A tryptophan on one helix of FeoA, an iron transport protein from Bacillota, marks one end of the site explored here. From it, the surface runs across a strand to a patch with arginine and proline side chains. The binder is an 80-residue minibinder. All structures and binding effects described here are inferred by computation, not observed.

Target sequence: MAVRLRRRECFLGDLPPGTCGRVVEILARDLWRKRFMDLGFTPGTVVEVVRRSPTGDPIAYRLRGTTIALRREAAALIRVEACGDGVVP

Starting binder: GGNNIALIIKGSIEEAQEQYKKILEEVEEKASKSKKKKAKKIADKVEEYFKKVEGNEELWEKHKLPIYTLMLDILEILNQ

The predicted pose of the binder on its target:
């Protein structure tokens, strides 16, 4: 945790458009967890932030050849390690 | 139930309209009368957007996330 305070980890919903993150953990439980896993949000998967809607929610994410619209509240349940923004995985 | 957190964004308006039809079918099948009324208000906006972007690829690309926002809003009514 303390080492990760240097911005290596954040939540998927915190990443700005044009950046990416590698999935570390899914905090969701039960049906939401299963849905995330089925969509490809699994540990180690790289997720690109494609764009935000004009209101900033939902956000379009790209992973494994698929683009997904995801609410910010749902994206907040996916912990990631940021990549390509000065913190190297 | 709890699988309404995300929608796969389709590349074509036709595929998105098909997703929209399935969402409406789920509302008709599962929603209470009051939830159907709430969903109808949002559905009217979705249909206006589809009409606006029909035949215009550039406009579709610009507005597809707002359209998907409204579609997710309809699905969330089922979870309330």
């Amino acid at each position: 945790m303390a080492v990760r305070l240097r911005r290596r980890e954040c939540f998927l919903g915190d990443l700005p458009p044009g950046t990416c993150g590698r999935v570390v953990e899914i905090l969701a439980r039960d049906l939401w967890r299963k849905r995330f896993m089925d969509l490809g949000f699994t540990p180690g998967t790289v997720v690109e932030v494609v764009r935000r809607s004009p209101t900033g929610d939902p956000i379009a994410y790209r992973l494994r050849g698929t683009t997904i619209a995801l609410r910010r509240e749902a994206a907040a349940l996916i912990r990631v390690e940021a990549c390509g923004d000065g913190v190297v995985p | 139930g709890g699988n309404n957190i995300a929608l796969i964004i389709k590349g074509s308006i036709e595929e998105a309209q098909e997703q929209y039809k399935k969402i409406l079918e789920e509302v008709e099948e599962k929603a209470s009368k009051s939830k159907k009324k709430k969903a109808k208000k949002i559905a009217d906006k979705v249909e206006e957007y589809f009409k606006k972007v029909e035949g215009n690829e550039e406009l579709w690309e610009k507005h597809k996330l707002p359209i998907y926002t409204l579609m997710l809003d309809i699905l969330e009514i089922l979870n309330q």

Initially, the binder's first strand pairs with the target's strand at Thr67 and Ala69, while binder Ile5 rests against target Trp32, Arg35 and Phe36. The binder's third helix lies over target Pro58 and Arg71. Substitutions always refer to the binder, and the baseline is the best design so far.

## Trial 1: Positions 7, 65, 66 and 76

With L7I, L65F, P66E and E76D, the predicted association seems to improve. Leu65 touched target Arg51, Ser53 and Ala60; the broader Phe65 ring also reaches Arg52, Pro58 and Ile59. Position 76 trades a like-charge encounter with target Glu73 for a salt bridge to Arg71. Ile7 keeps the backbone bond to target Ala69, and Glu66 makes no lasting contact, though removing proline may steady the helix. Credit cannot be divided, and all four enter the baseline.

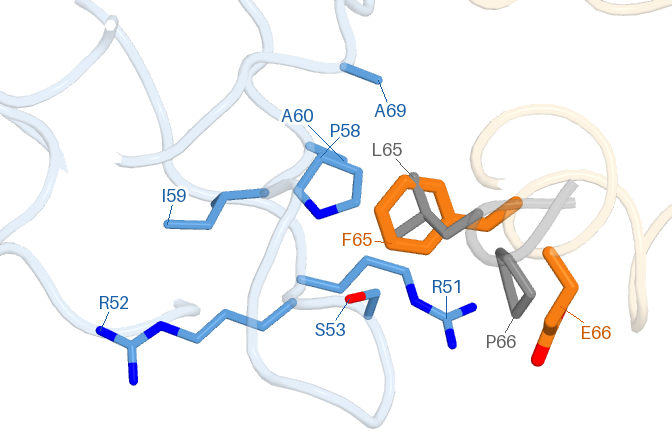
L65F and P66E near target Arg51, Pro58 and Ala60, with old side chains gray, new ones orange and target residues blue. Here and below, any dashes link polar atoms that lie close in one sampled model; some don't hold up in repeat predictions, and the text doesn't count them.

## Trial 2: Positions 8, 66 and 72

After I8T, E66Q and L72R, predicted affinity is much lower, and the binder cannot be placed reliably. Ile8 had packed against target Leu39 and Thr66, and Leu72 against Pro58, Ala69 and Arg71. Both become polar, and the new arginine might repel target Arg71.

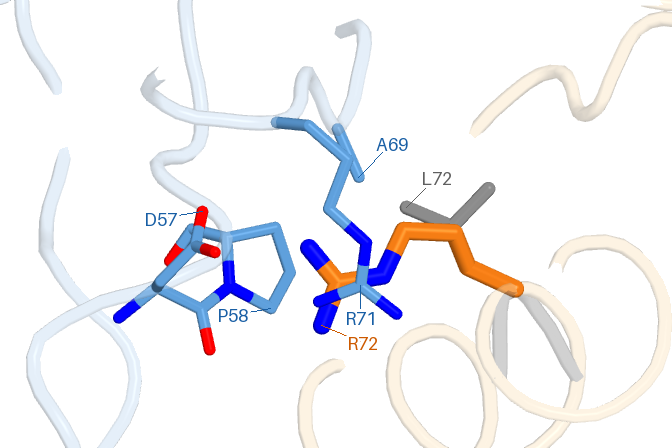
L72R, overlaid on the earlier pose, near target Pro58, Ala69 and Arg71.

## Trial 3: Positions 3 and 9

N3Q and I9K yield a far looser binder in the prediction, with no dependable pose. Asn3 only grazed target Arg35, whereas Ile9 bonded to the Thr67 backbone and lay against Thr67 and Ala69. A charge in that snug position is the likelier problem.

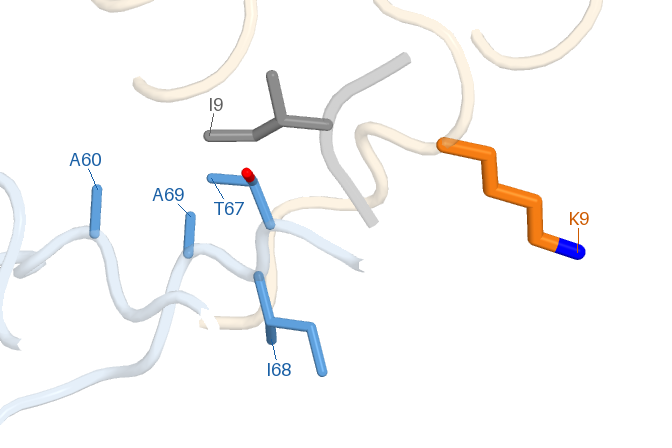
I9K, overlaid on the earlier pose, near target Thr67 and Ala69.

## Trial 4: Positions 2, 7, 9 and 72

G2K, I7T, I9L and L72Q leave a much weaker predicted binder, its placement uncertain. Both isoleucines held the backbone pairing with target Ala69 and Thr67, and leucine favors strands less than isoleucine does. Glutamine also puts a polar group where Leu72 met target Pro58. Any of these could contribute.

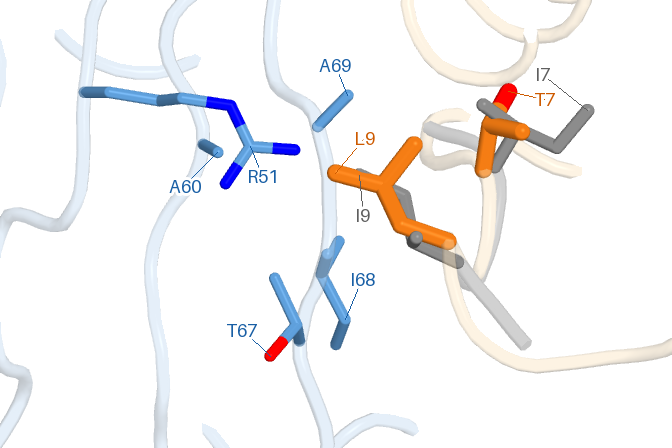
I9L and I7T near target Thr67, Ile68 and Ala69.

## Trial 5: Positions 2, 9, 65 and 66

Assuming the binder acquires G2M, I9F, F65Y and E66V, the complex is expected to be far less stable. No trustworthy pose emerges. Gly2 and Glu66 had no steady partners, so suspicion falls on extra bulk at positions 9 and 65, both already packed against the target.

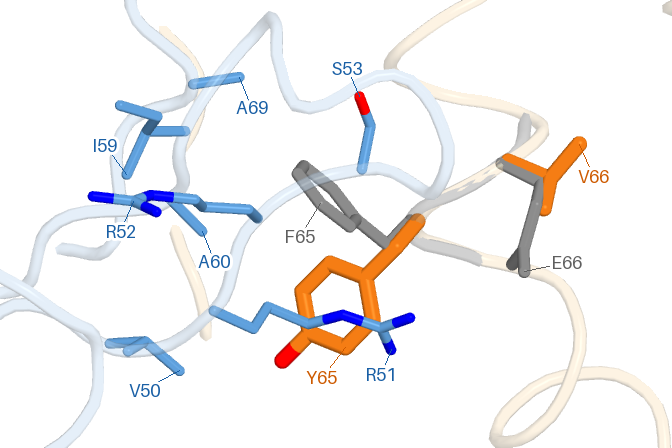
F65Y and E66V, overlaid on the earlier pose, near target Arg51, Ser53 and Ala60.

## Trial 6: Positions 7, 65, 66 and 72

The binder with I7K, F65Y, E66W and L72D is predicted to fall far short of the baseline, and its position is unresolved. Charges replace hydrophobic residues in the pairing strand and over target Pro58. Burying charge is costly, so this result says little about tyrosine itself.

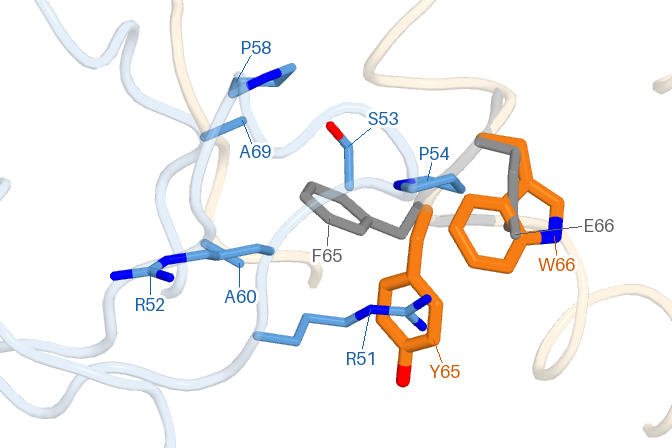
F65Y and E66W, overlaid on the earlier pose, near target Arg51, Pro54 and Pro58.

## Trial 7: Positions 5, 66 and 73

With I5V, E66H and D73G, the modelled association seems to deteriorate. Val5 keeps contact with target Trp32, adding Ala74 and a backbone bond to Arg71, while His66 stays unengaged. Glycine, however, gives up the salt bridge from Asp73 to target Arg71 and may loosen the helix, plausibly outweighing those gains.

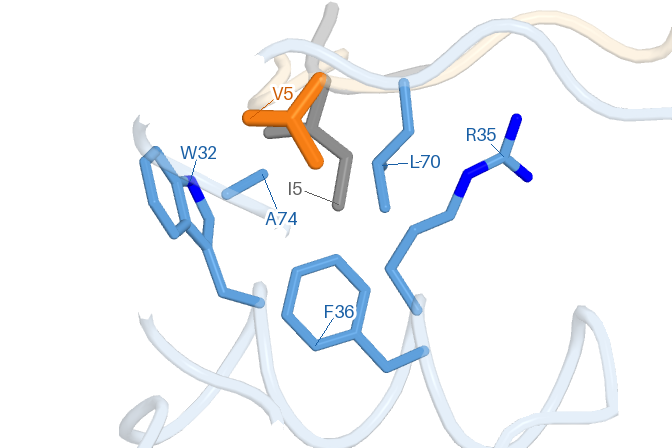
I5V near target Trp32, Phe36 and Ala74.

## Trial 8: Positions 2, 8, 65 and 69

After G2N, I8T, F65W and T69V, computed affinity is much lower. Thr8 loses the packing Ile8 had against target Leu39. Trp65 reaches target Pro54 and Ala69 but leaves Arg52, Pro58 and Ile59, suggesting that the larger ring fits differently. Val69 still touches Pro58, and Asn2 finds no partner.

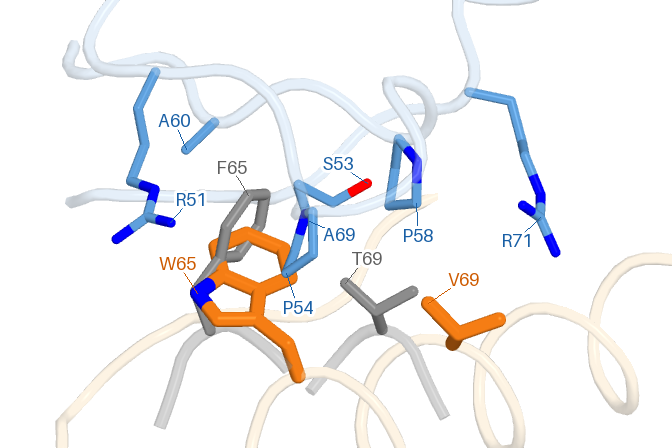
F65W and T69V near target Arg51, Pro54 and Pro58.

## Trial 9: Positions 6, 65 and 76

A6T, F65Y and D76N yield a much looser predicted binder with no convincing pose. Threonine may crowd the spot where Ala6 brushed target Leu39 and Leu70, and asparagine cannot keep the salt bridge from Asp76 to target Arg71. Tyr65 again accompanies a large loss, but never appears alone.

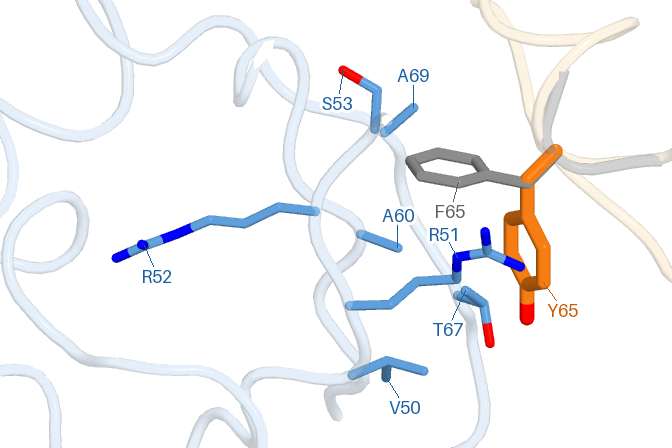
F65Y, overlaid on the earlier pose, near target Arg51, Ser53 and Ala60.

## Trial 10: Positions 9, 65, 72 and 73

I9T, F65L, L72Q and D73L leave the binder far weaker in the model, without a settled placement. Together they reduce the hydrophobic surface facing target Thr67 and Pro58 and remove the charge that position 73 offered Arg71. The damage may be cumulative.

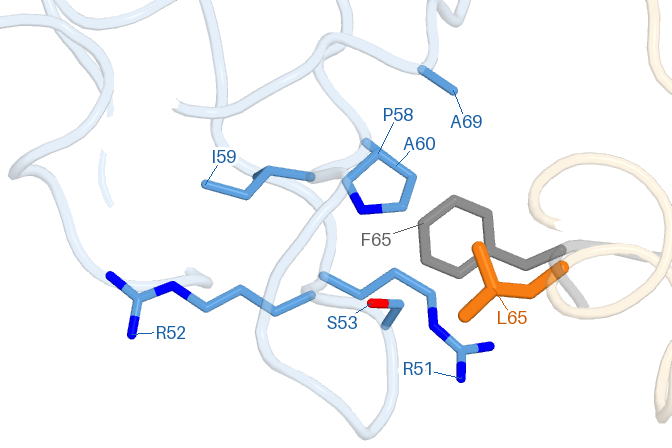
F65L, overlaid on the earlier pose, near target Arg51, Pro58 and Ile59.

## Trial 11: Positions 2 and 8

Assuming the binder acquires G2P and I8V, the complex is predicted to be more stable. Gly2 had no steady contact, but Pro2 nestles against target Leu31, Trp32 and Arg35, with a backbone hydrogen bond to Arg35. Proline's rigid ring suits an aromatic neighbor and may order the loop. Val8 only skims target Leu39, while binder Ala6 now packs against Leu70. Proline is the likelier contributor, and both substitutions join the baseline.

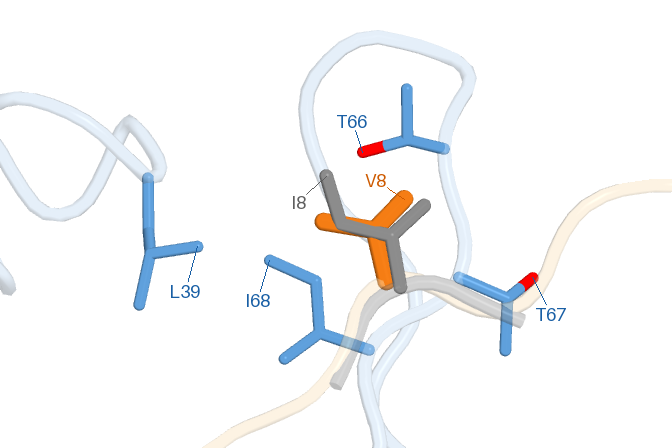
I8V near target Leu39, Thr67 and Ile68.

## Trial 12: Positions 2 and 5

The binder with P2I and I5Y is predicted to underperform the baseline. Ile2 retains target Trp32 but loses Leu31 and Arg35. Tyr5 keeps the backbone bond to target Arg71, yet gives up the packing Ile5 had against Arg35 and Phe36. Larger side chains seem to cover this helix less well.

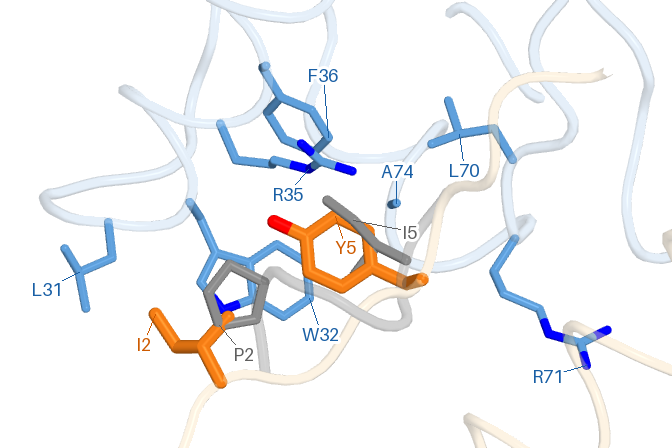
I5Y and P2I near target Trp32, Arg35 and Phe36.

## Trial 13: Positions 5 and 73

With I5V and D73P, the predicted association seems to deteriorate sharply. The shorter Val5 no longer reaches target Arg35 or Phe36. Pro73 forfeits the salt bridge to target Arg71 and probably distorts its helix, which could explain why binder Phe65 loses Pro58.

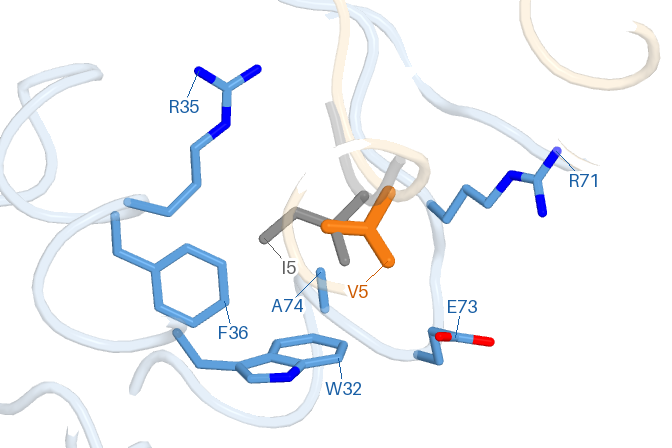
I5V near target Trp32, Phe36 and Ala74.

## Trial 14: Positions 1, 60 and 73

After G1S, W60Y and D73N, predicted affinity is higher. Asn73 replaces the salt bridge to target Arg71 with a hydrogen bond, so a charge is apparently not required there. Ser1 still only grazes target Trp32, Tyr60 stays off the interface, and binder Phe65 gains contact with Ala69. These small shifts do not clearly explain the gain. All three carry forward.

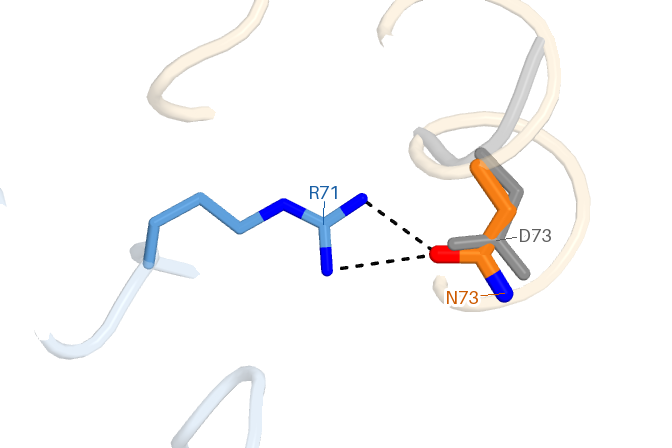
D73N beside target Arg71.

## Trial 15: Positions 2 and 65

P2D and F65N yield a far looser binder by prediction, with no reliable pose. Small polar side chains replace the rings that covered target Trp32 and the patch around Pro58, probably weakening both ends of the interface.

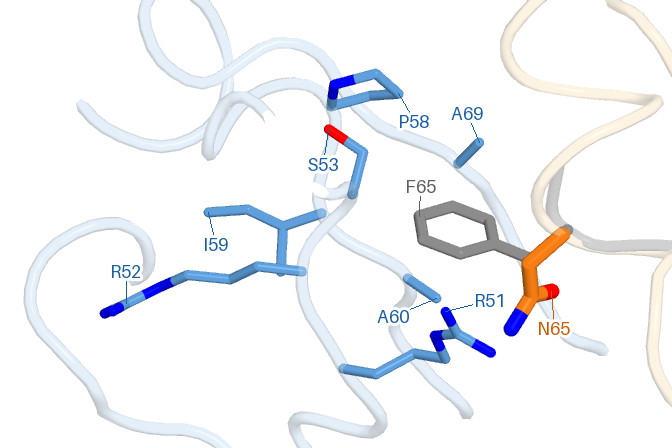
F65N, overlaid on the earlier pose, near target Arg51, Pro58 and Ala60.

## Trial 16: Positions 5, 62, 72 and 76

I5L, K62Y, L72V and D76L leave a much weaker predicted binder. Leu5 misses target Arg35 and Phe36, and Tyr62 drops a faint contact with Arg51. Val72 keeps its partners and Leu76 packs against target Arg71, but the hydrogen bonds from binder Asn73 and Pro2 disappear. Added hydrophobic contact apparently does not compensate.

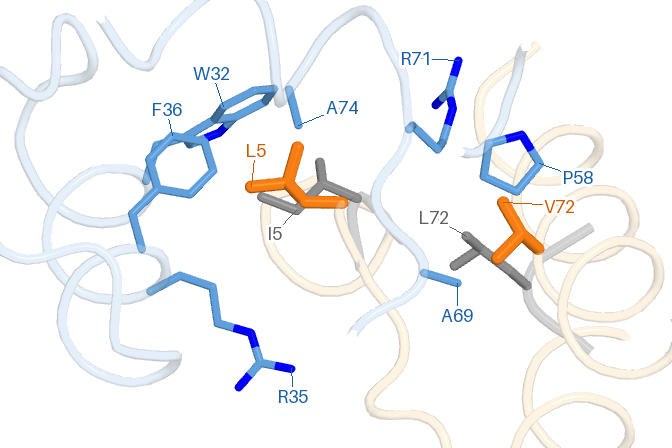
I5L and L72V near target Trp32, Pro58 and Arg71.

## Trial 17: Positions 5, 7, 65 and 76

Assuming the binder acquires I5K, I7L, F65L and D76Y, the modelled complex will be less stable. Lys5 gains a salt bridge to target Glu73 but abandons Arg35 and Phe36, and Leu65 loses Pro58, Ile59 and Ala69. Leu7 preserves strand pairing, and Tyr76 only brushes target Arg71. The lost packing seems to outweigh the new charge pair.

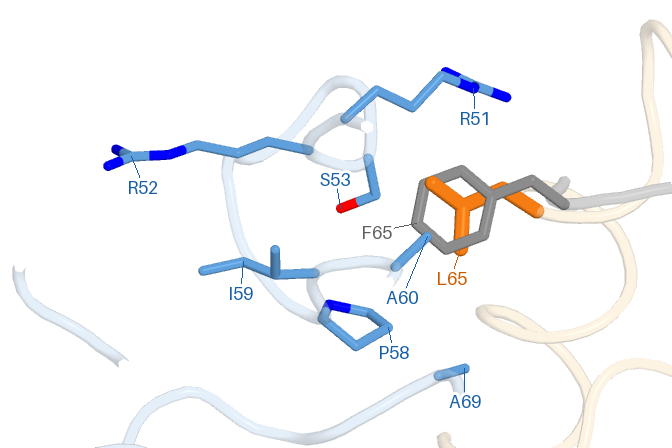
F65L near target Arg51, Pro58 and Ile59.

## Trial 18: Positions 2, 69 and 72

The binder with P2A, T69S and L72S is predicted to trail the baseline badly. Ala2 scarcely reaches target Trp32, and binder Ile5 and Ala6 lose their backbone bonds to Arg71 and Arg35. Ser69 still touches target Pro58, but Ser72 leaves it, hydrogen bonding to Arg71 instead. These smaller side chains seem to let the binder shift.

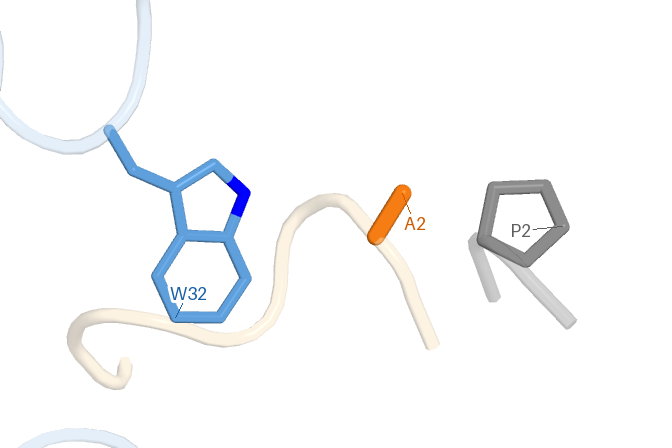
P2A beside target Trp32, with the old binder overlaid on the new pose.

## The resulting design

The best design comes from trial 14 and carries G1S, G2P, L7I, I8V, W60Y, L65F, P66E, D73N and E76D. It is predicted to bind far better than the start, with a confidently modelled interface.

Final binder: SPNNIAIVIKGSIEEAQEQYKKILEEVEEKASKSKKKKAKKIADKVEEYFKKVEGNEELYEKHKFEIYTLMLNILDILNQ

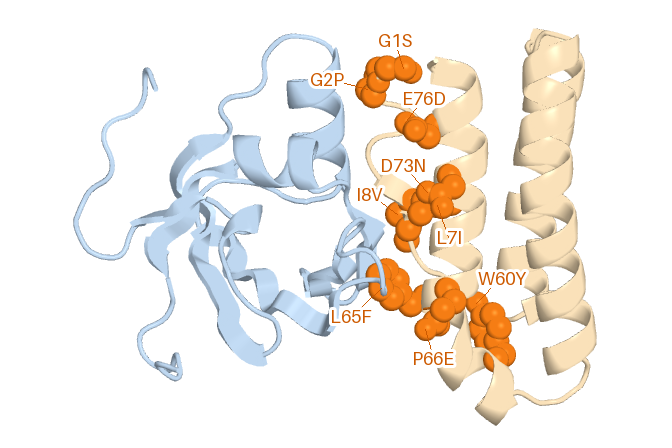
The final complex, with the target pale blue, the binder pale orange and side chains that differ from the start as orange spheres.

## What FeoA wants from a binder

The predictions favor a paired strand with hydrophobic packing on either side. Binder Ile7 and Ile9 bond through their backbones to target Ala69 and Thr67, alongside a small Ala6 and a branched, nonpolar residue at position 8. On one side, binder Pro2 and Ile5 cover the target helix bearing Trp32 and Arg35. On the other, binder Phe65 spreads across target Arg51, Pro58 and Ala60, with Thr69 and Leu72 also resting on Pro58. Binder position 73 favors a polar partner for target Arg71, with asparagine in the best design.

The predictions argue against polar or charged side chains at binder positions 7 to 9 and 72, against replacing Pro2, Ile5 or Phe65, and against glycine or proline at position 73. Because every trial combines substitutions, these preferences are inferred from patterns, and none is established in isolation.